# Shaping a minibinder against a PB1 domain

The starting design is a 78-residue minibinder set against a PB1 domain-containing protein from Hexacorallia. Every structure and binding change here is a computer prediction, not a measurement.

Target: MFITVLYGDEESLLFNPSCTVVNLLDNIRERCGFSDSGNILDLTDQTGLVLELTDHQSDNASKYLTQKAEYILVEKRVQQTSTSEPNSSPSQDITYVPLLNKLDKFPNYQMRVAQPSPSPASTGGGKHGKTRKGKRRKANGD

Starting design: NEKIIKIELKEFEKYYDLIKSPYPNSDDAFFNVEEKNGKYIVVLYYRKGGKRERIKFEFDSFEDAERFIEIAEARLAQ

This is the structural model for those sequences.
């Protein structure tokens, strides 16, 4: 029924994910002491995979969370590329910063987002570097 | 500080009208649990007049708090 959110200096709190994502994130912000910042919050699992809860604000959060699991609180930072760029639309740089001060307990923690479905085929050019590499040198197979 | 209520589950109905507002935001009600002094405090968050409010209920065990939340959530959904 409940999840654990890890944050700060070895702090943890229990949260009920049976509410909308926006209510869960607002409750996390208040109870974990981030009410004064305008930080956009999210969670990762213990491996650093970002759940991207901010994309599902009206959904029930239990769709994305596992009972009795531990999650690490992170801040989502969104940076707009320059609005004076000549490009057609500004792009966004998204980074995630852990709000758990020490990650020693999670030595394999690697902050990342899920890869979308493979779509390289839609942009996969036939460009192959073969023209340059000469032969595949089976140096040992000679 | 907020008043903490000891409650039996059958008494939840007298709080139902507080959280089932006639306004569209009544579906924003949700429950959480906190541990304090060896007790388990269920916090009901709800809206009244656009303002976020909370009611706290005290239980002696986590199992009782969890059961209360489970039944209350089922009641609010249907």
């Amino acid at each position: 029924m409940f999840i654990t959110v890890l944050y700060g200096d070895e702090e943890s709190l229990l949260f009920n994910p049976s509410c909308t994502v926006v209510n869960l994130l607002d409750n996390i912000r208040e109870r974990c002491g981030f009410s004064d910042s305008g930080n956009i919050l999210d969670l990762t699992d213990q491996t650093g995979l970002v759940l991207e809860l901010t994309d599902h604000q009206s959904d029930n959060a239990s769709k994305y969370l596992t009972q009795k699991a531990e999650y690490i609180l992170v801040e989502k930072r969104v940076q707009q590329t320059s609005t004076s760029e000549p490009n057609s639309s500004p792009s966004q740089d998204i980074t995630y910063v852990p709000l758990l001060n020490k990650l020693d307990k999670f030595p394999n923690y690697q902050m990342r987002v899920a890869q979308p479905s493979p779509s390289p085929a839609s942009t996969g050019g036939g460009k192959h570097g073969k023209t340059r590499k000469g032969k595949r040198r089976k140096a040992n197979g000679d | 500080n907020e008043k903490i209520i000891k409650i039996e589950l059958k008494e939840f109905e007298k709080y139902y009208d507080l959280i089932k507002s006639p306004y569209p935001n009544s579906d924003d009600a949700f429950f959480n649990v906190e541990e304090k002094n060896g007790k388990y405090i269920v916090v009901l968050y709800y809206r009244k007049g656009g303002k976020r409010e909370r009611i706290k209920f005290e239980f002696d065990s986590f199992e009782d708090a969890e059961r209360f939340i489970e039944i209350a959530e089922a009641r609010l959904a249907q």

The binder's first strand hydrogen-bonds to target Asn16, while its second helix covers target Phe2 and Leu14. Binder Tyr45 hydrogen-bonds to target Asn27, and binder Glu34 and Arg54 form salt bridges with target Arg31 and Glu30, respectively.

Each design is compared with the baseline, the best so far. Replacements are always in the binder.

## The first strand and hydrophobic patch

Q: Phe30 rests on target Cys19, Asn23 and Asn27, Phe62 on target Phe2 and Leu14, and Ile69 on target Phe2. What happens to binding with leucine in place of Phe30, glutamine in place of Phe62 and asparagine in place of Ile69?

A: It probably deteriorates, and no reliable pose emerges. Trading aromatic and hydrophobic side chains for smaller or polar ones likely weakens the packing.

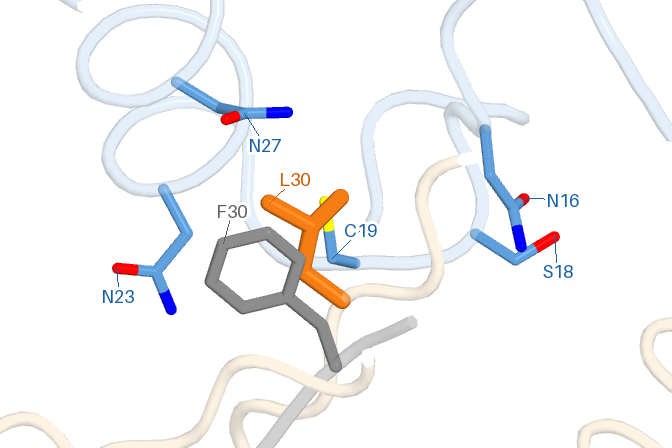
Leucine in place of Phe30 near target Cys19, Asn23 and Asn27, with the old side chain gray, the new orange and the target blue. These views use one predicted model apiece and draw its polar contacts as dashes; some don't hold up in repeat predictions, and the text doesn't count them.

Q: Asn32 touches target Phe15 and hydrogen-bonds to target Asn27 and the Asn16 backbone; Glu70 has no steady contact. With serine in place of Phe30, methionine in place of Asn32 and valine in place of Glu70, is predicted binding stronger or weaker?

A: Weaker, with an uncertain pose. Serine lacks the ring's broad surface and methionine the amide's hydrogen bonds; either loss could matter.

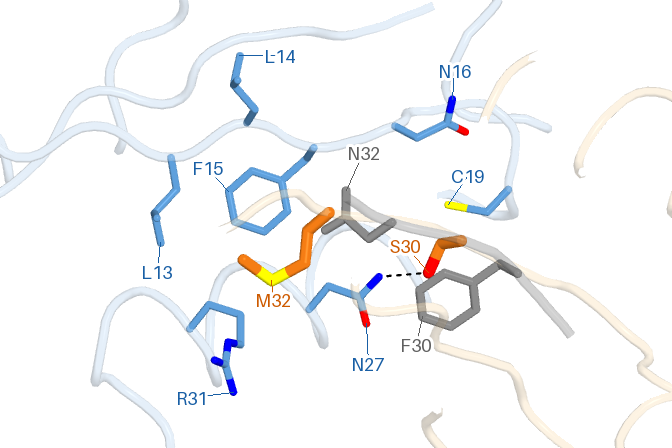
Methionine in place of Asn32 and serine in place of Phe30, near target Phe15, Asn16, Cys19 and Asn27.

Q: Val33 lies against target Phe2, while Tyr40 makes no lasting contact. What is the predicted outcome of proline in place of Val33 and tryptophan in place of Tyr40?

A: An improvement, and this becomes the baseline. Pro33 retains target Phe2 and adds a backbone hydrogen bond to target Arg31, while Trp40's larger ring reaches target Leu14. Both may contribute.

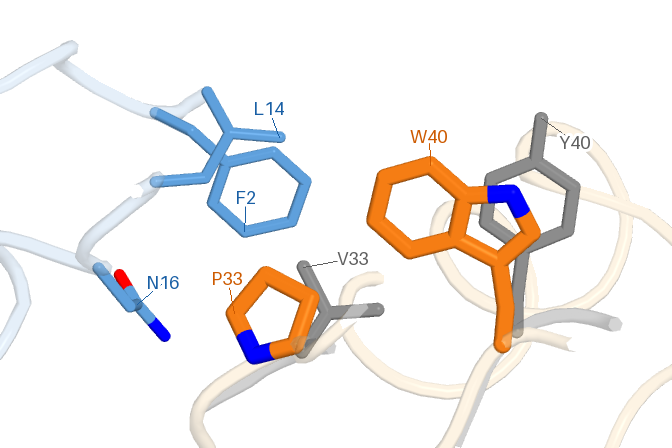
Proline in place of Val33 and tryptophan in place of Tyr40, near target Phe2 and Leu14.

Q: Trp40 covers target Leu14; Glu53 has no steady partner. Is predicted binding diminished with tyrosine in place of Trp40 and arginine in place of Glu53?

A: Yes, diminished. Neither new residue holds onto the target, although Pro33 now touches target Leu14. Losing tryptophan's reach is the likelier cause.

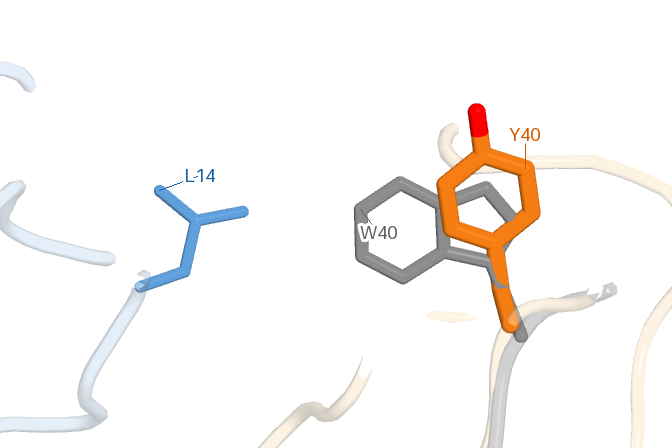
Tyrosine in place of Trp40, near target Leu14.

## Polar contacts and the second helix

Q: Asn32 now hydrogen-bonds to the target's Leu14 backbone too, and Glu34 pairs with target Arg31. Do phenylalanine in place of Asn32 and arginine in place of Glu34 help or hurt?

A: They are predicted to hurt greatly, leaving no dependable pose. Phenylalanine cannot replace the amide's hydrogen bonds, and arginine probably repels target Arg31.

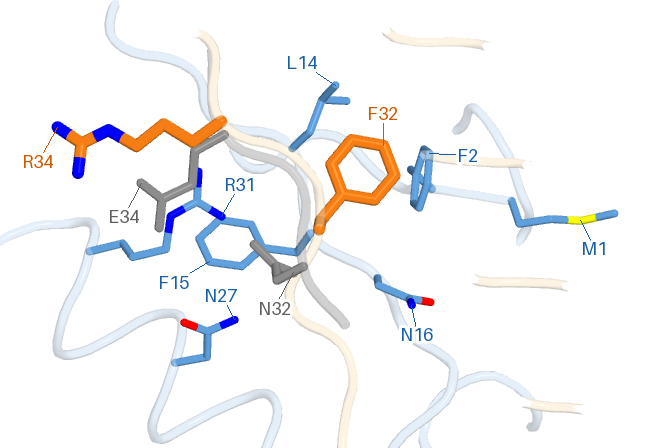
Phenylalanine in place of Asn32 and arginine in place of Glu34, overlaid on the earlier pose near target Leu14, Asn16 and Arg31.

Q: Are phenylalanine in place of Glu34, target Arg31's partner, and leucine in place of Phe62, which covers target Phe2 and Leu14, likely to hurt the interaction?

A: Yes, they likely hurt it badly, and the pose is unresolved. Removing a salt bridge and shrinking a hydrophobic contact are both plausible causes.

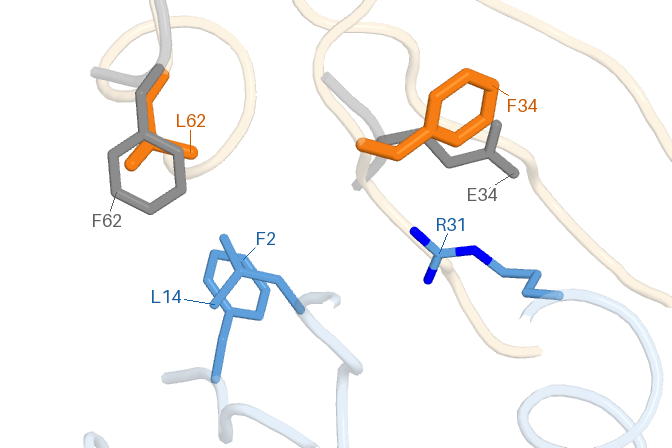
Leucine in place of Phe62 and phenylalanine in place of Glu34, overlaid on the earlier pose near target Phe2, Leu14 and Arg31.

Q: Pro33 meets target Phe2 and Arg31, Glu73 hydrogen-bonds to target Asn16, and Asn37 has no regular contact. What happens with isoleucine in place of Pro33, aspartate in place of Asn37 and methionine in place of Glu73?

A: Binding probably deteriorates sharply, and the binder cannot be placed reliably. Losing proline's backbone restraint or glutamate's hydrogen bond could be responsible.

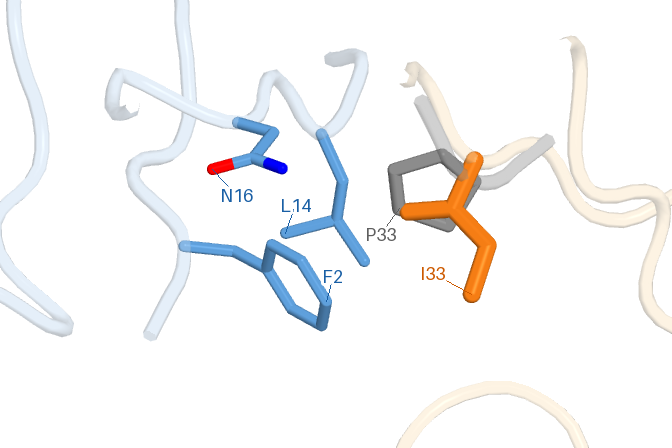
Isoleucine in place of Pro33, overlaid on the earlier pose near target Phe2, Leu14 and Asn16.

Q: Arg52 hydrogen-bonds to target Asn23, while Phe62 and Glu66 lie against target Phe2. Do glutamate in place of Arg52, histidine in place of Phe62 and aspartate in place of Glu66 give a stronger or weaker predicted binder?

A: A much weaker one, with no trustworthy pose. Glutamate may repel target Glu30, and the more polar histidine and shorter aspartate may cover target Phe2 poorly.

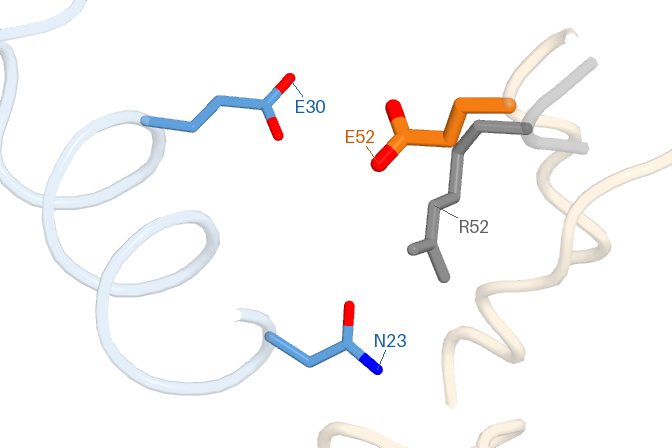
Glutamate in place of Arg52, overlaid on the earlier pose near target Asn23 and Glu30.

## The loops and rim

Q: Asp27 grazes target Asn23; Ile7 and Ser61 have no steady contacts. What is the predicted outcome of threonine in place of Ile7, glutamate in place of Asp27 and threonine in place of Ser61?

A: An improvement, so all three join the baseline. None engages the target steadily, and the contacts do not explain the gain.

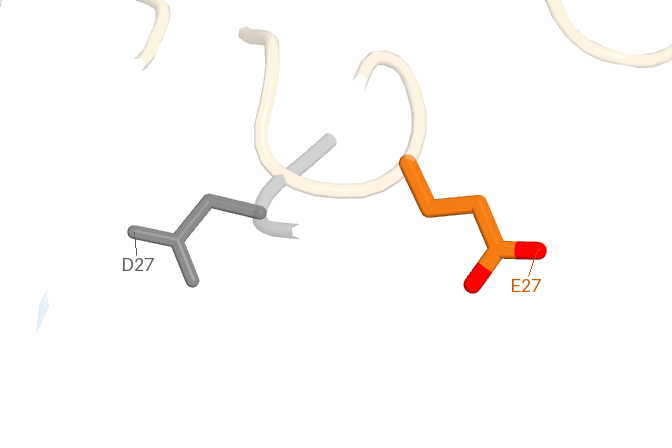
Glutamate in place of Asp27, with the old binder overlaid on the new pose and no target residue close enough to show.

Q: Arg52 hydrogen-bonds to target Asn23, and Glu70 brushes target Met1. Is predicted binding diminished with tryptophan in place of Arg52 and phenylalanine in place of Glu70?

A: Yes, greatly. Trp52 leans on target Asn23 without the hydrogen bond, Phe70 only skims target Met1, and Tyr45 loses its bond to target Asn27. Added bulk apparently cannot replace these polar contacts.

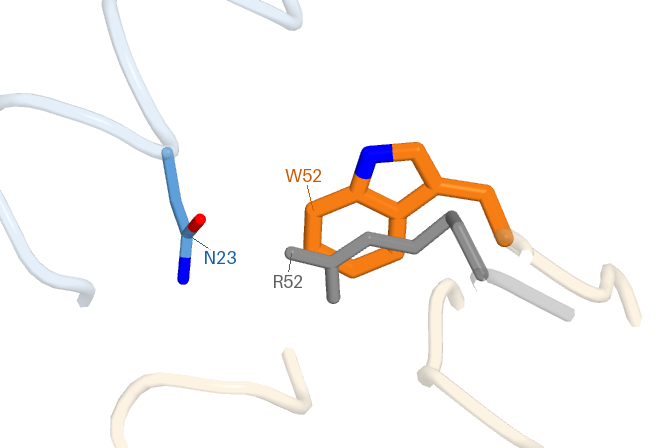
Tryptophan in place of Arg52, near target Asn23.

Q: Asn25 has no steady partner, while Pro33 contacts target Phe2 and Arg31. Do glycine in place of Asn25 and valine in place of Pro33 help or hurt?

A: They are predicted to hurt. Val33 keeps both contacts and adds target Leu14, but Glu34 stops packing against target Arg31, and Glu66 against target Phe2. Proline may position its neighbours better, though glycine could also loosen the loop.

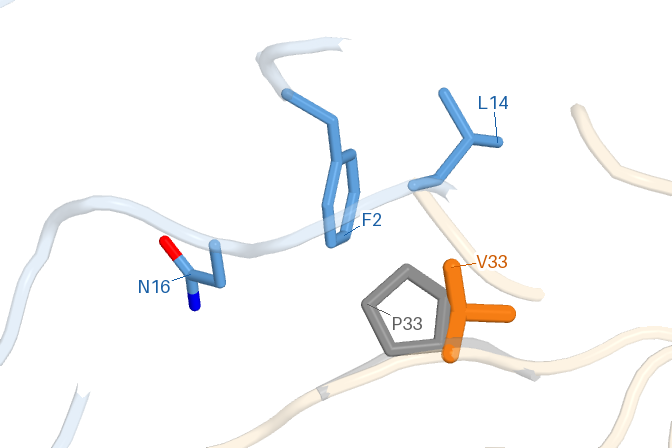
Valine in place of Pro33, near target Phe2, Leu14 and Asn16.

Q: Loop residues Pro24, Ser26 and Asp60 make no lasting target contacts. Are glycine in place of Pro24, proline in place of Ser26 and lysine in place of Asp60 likely to hurt the interaction?

A: No, they should help, and they enter the baseline. They make no steady contacts either, so any effect through loop shape or charge is conjecture.

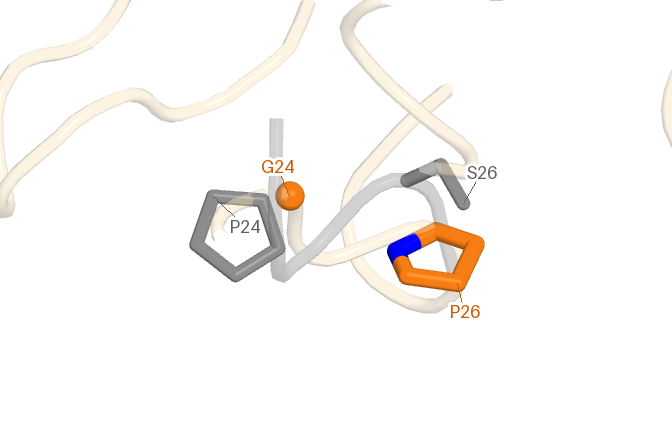
Glycine in place of Pro24 and proline in place of Ser26, with no target residue close enough to show.

Q: Asp28 hydrogen-bonds to target Asn23; Phe59 has no regular contact. What happens to binding with asparagine in place of Asp28 and leucine in place of Phe59?

A: It probably deteriorates. Asn28 only grazes target Asn23, and Asn32 loses its contacts with target Leu14 and Phe15. The neutral amide may be a poorer acceptor, or Phe59 may brace the sheet.

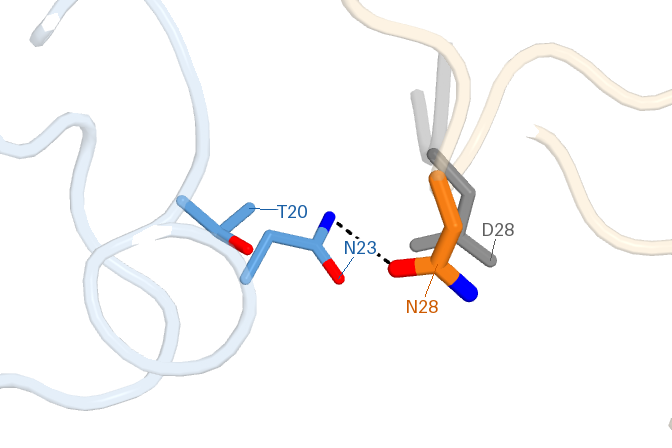
Asparagine in place of Asp28, near target Thr20 and Asn23.

## Across the binder's sheet

Q: Asn32 contacts target Leu14, Phe15 and Asn16, Trp40 covers target Leu14, and Arg54 pairs with target Glu30. With leucine in place of Asn32, tyrosine in place of Trp40 and tyrosine in place of Arg54, is predicted binding stronger or weaker?

A: Far weaker, without a credible pose. Hydrogen bonding, hydrophobic reach and charge pairing probably all suffer.

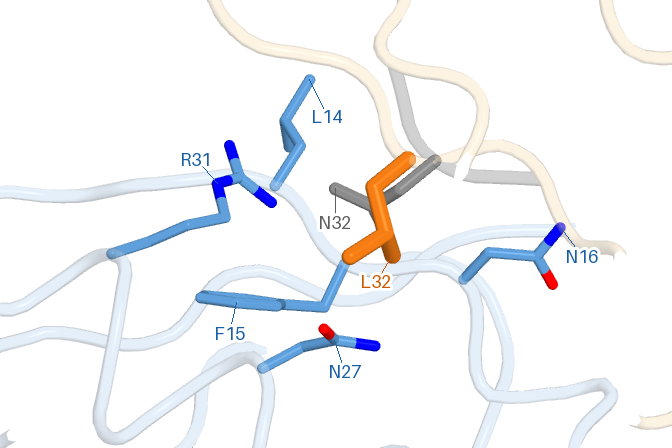
Leucine in place of Asn32, near target Leu14, Phe15 and Asn16.

Q: Arg52 now just brushes target Asn23, and Phe59 has no steady partner. What is the predicted outcome of tryptophan in place of Arg52 and leucine in place of Phe59?

A: A large reduction. Trp52 rests on target Asn23, and binder Glu27 gains contacts with target Thr20 and Asn23, but Asp28 loses its hydrogen bond. Asn32 again loses target Leu14 and Phe15, as in the earlier Leu59 design, suggesting that Phe59 supports the interface indirectly.

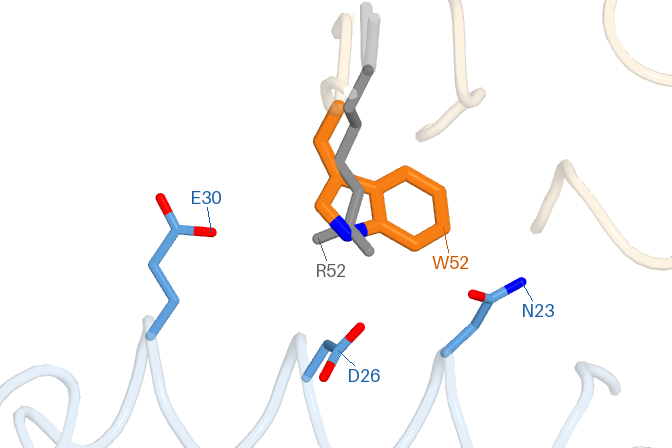
Tryptophan in place of Arg52, near target Asn23, Asp26 and Glu30.

Q: Pro33 touches target Phe2; Glu13 and Ala29 lack steady contacts. Is predicted binding diminished with aspartate in place of Glu13, serine in place of Ala29 and valine in place of Pro33?

A: Yes, greatly. Val33 touches target Phe2 and Leu14, while the other two gain no steady contact. The contacts do not explain the drop.

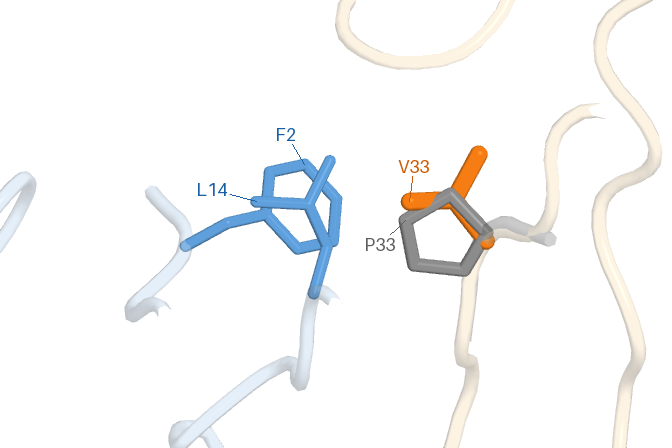
Valine in place of Pro33, near target Phe2 and Leu14.

## What this target wants

The best design carries Thr7, Gly24, Pro26, Glu27, Pro33, Trp40, Lys60 and Thr61. Its modelled interface is confident, and it is predicted to bind far better than the start.

Best design: NEKIIKTELKEFEKYYDLIKSPYGNPEDAFFNPEEKNGKWIVVLYYRKGGKRERIKFEFKTFEDAERFIEIAEARLAQ

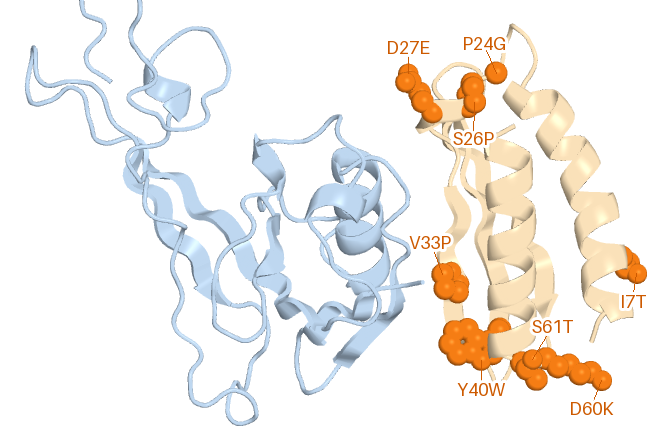
The whole complex, with the target pale blue, the binder pale orange and side chains that differ from the start as orange spheres.

Replacements always came in groups, so individual roles remain inferences. The predictions favor hydrophobic cover for target Phe2 and Leu14, supplied by binder Pro33, Trp40, Phe62 and Ile69, with Glu66 alongside. They also favor the broad ring of binder Phe30 over target Cys19, Asn23 and Asn27.

Polar partners complete the interface. Binder Asn32's amide suits the backbone of target Leu14 and Asn16, and binder Glu73 and the Phe31 backbone also bond to target Asn16. Binder Asp28 bonds to target Asn23, and Tyr45 to target Asn27. Target Arg31 suits an acid at binder position 34, and target Glu30 a base at 54.

The predictions argue against shrinking the binder's aromatic residues, including Phe59, putting hydrophobic side chains at 32, giving up the salt bridges, or replacing Pro33 or Arg52, even when a replacement adds contacts.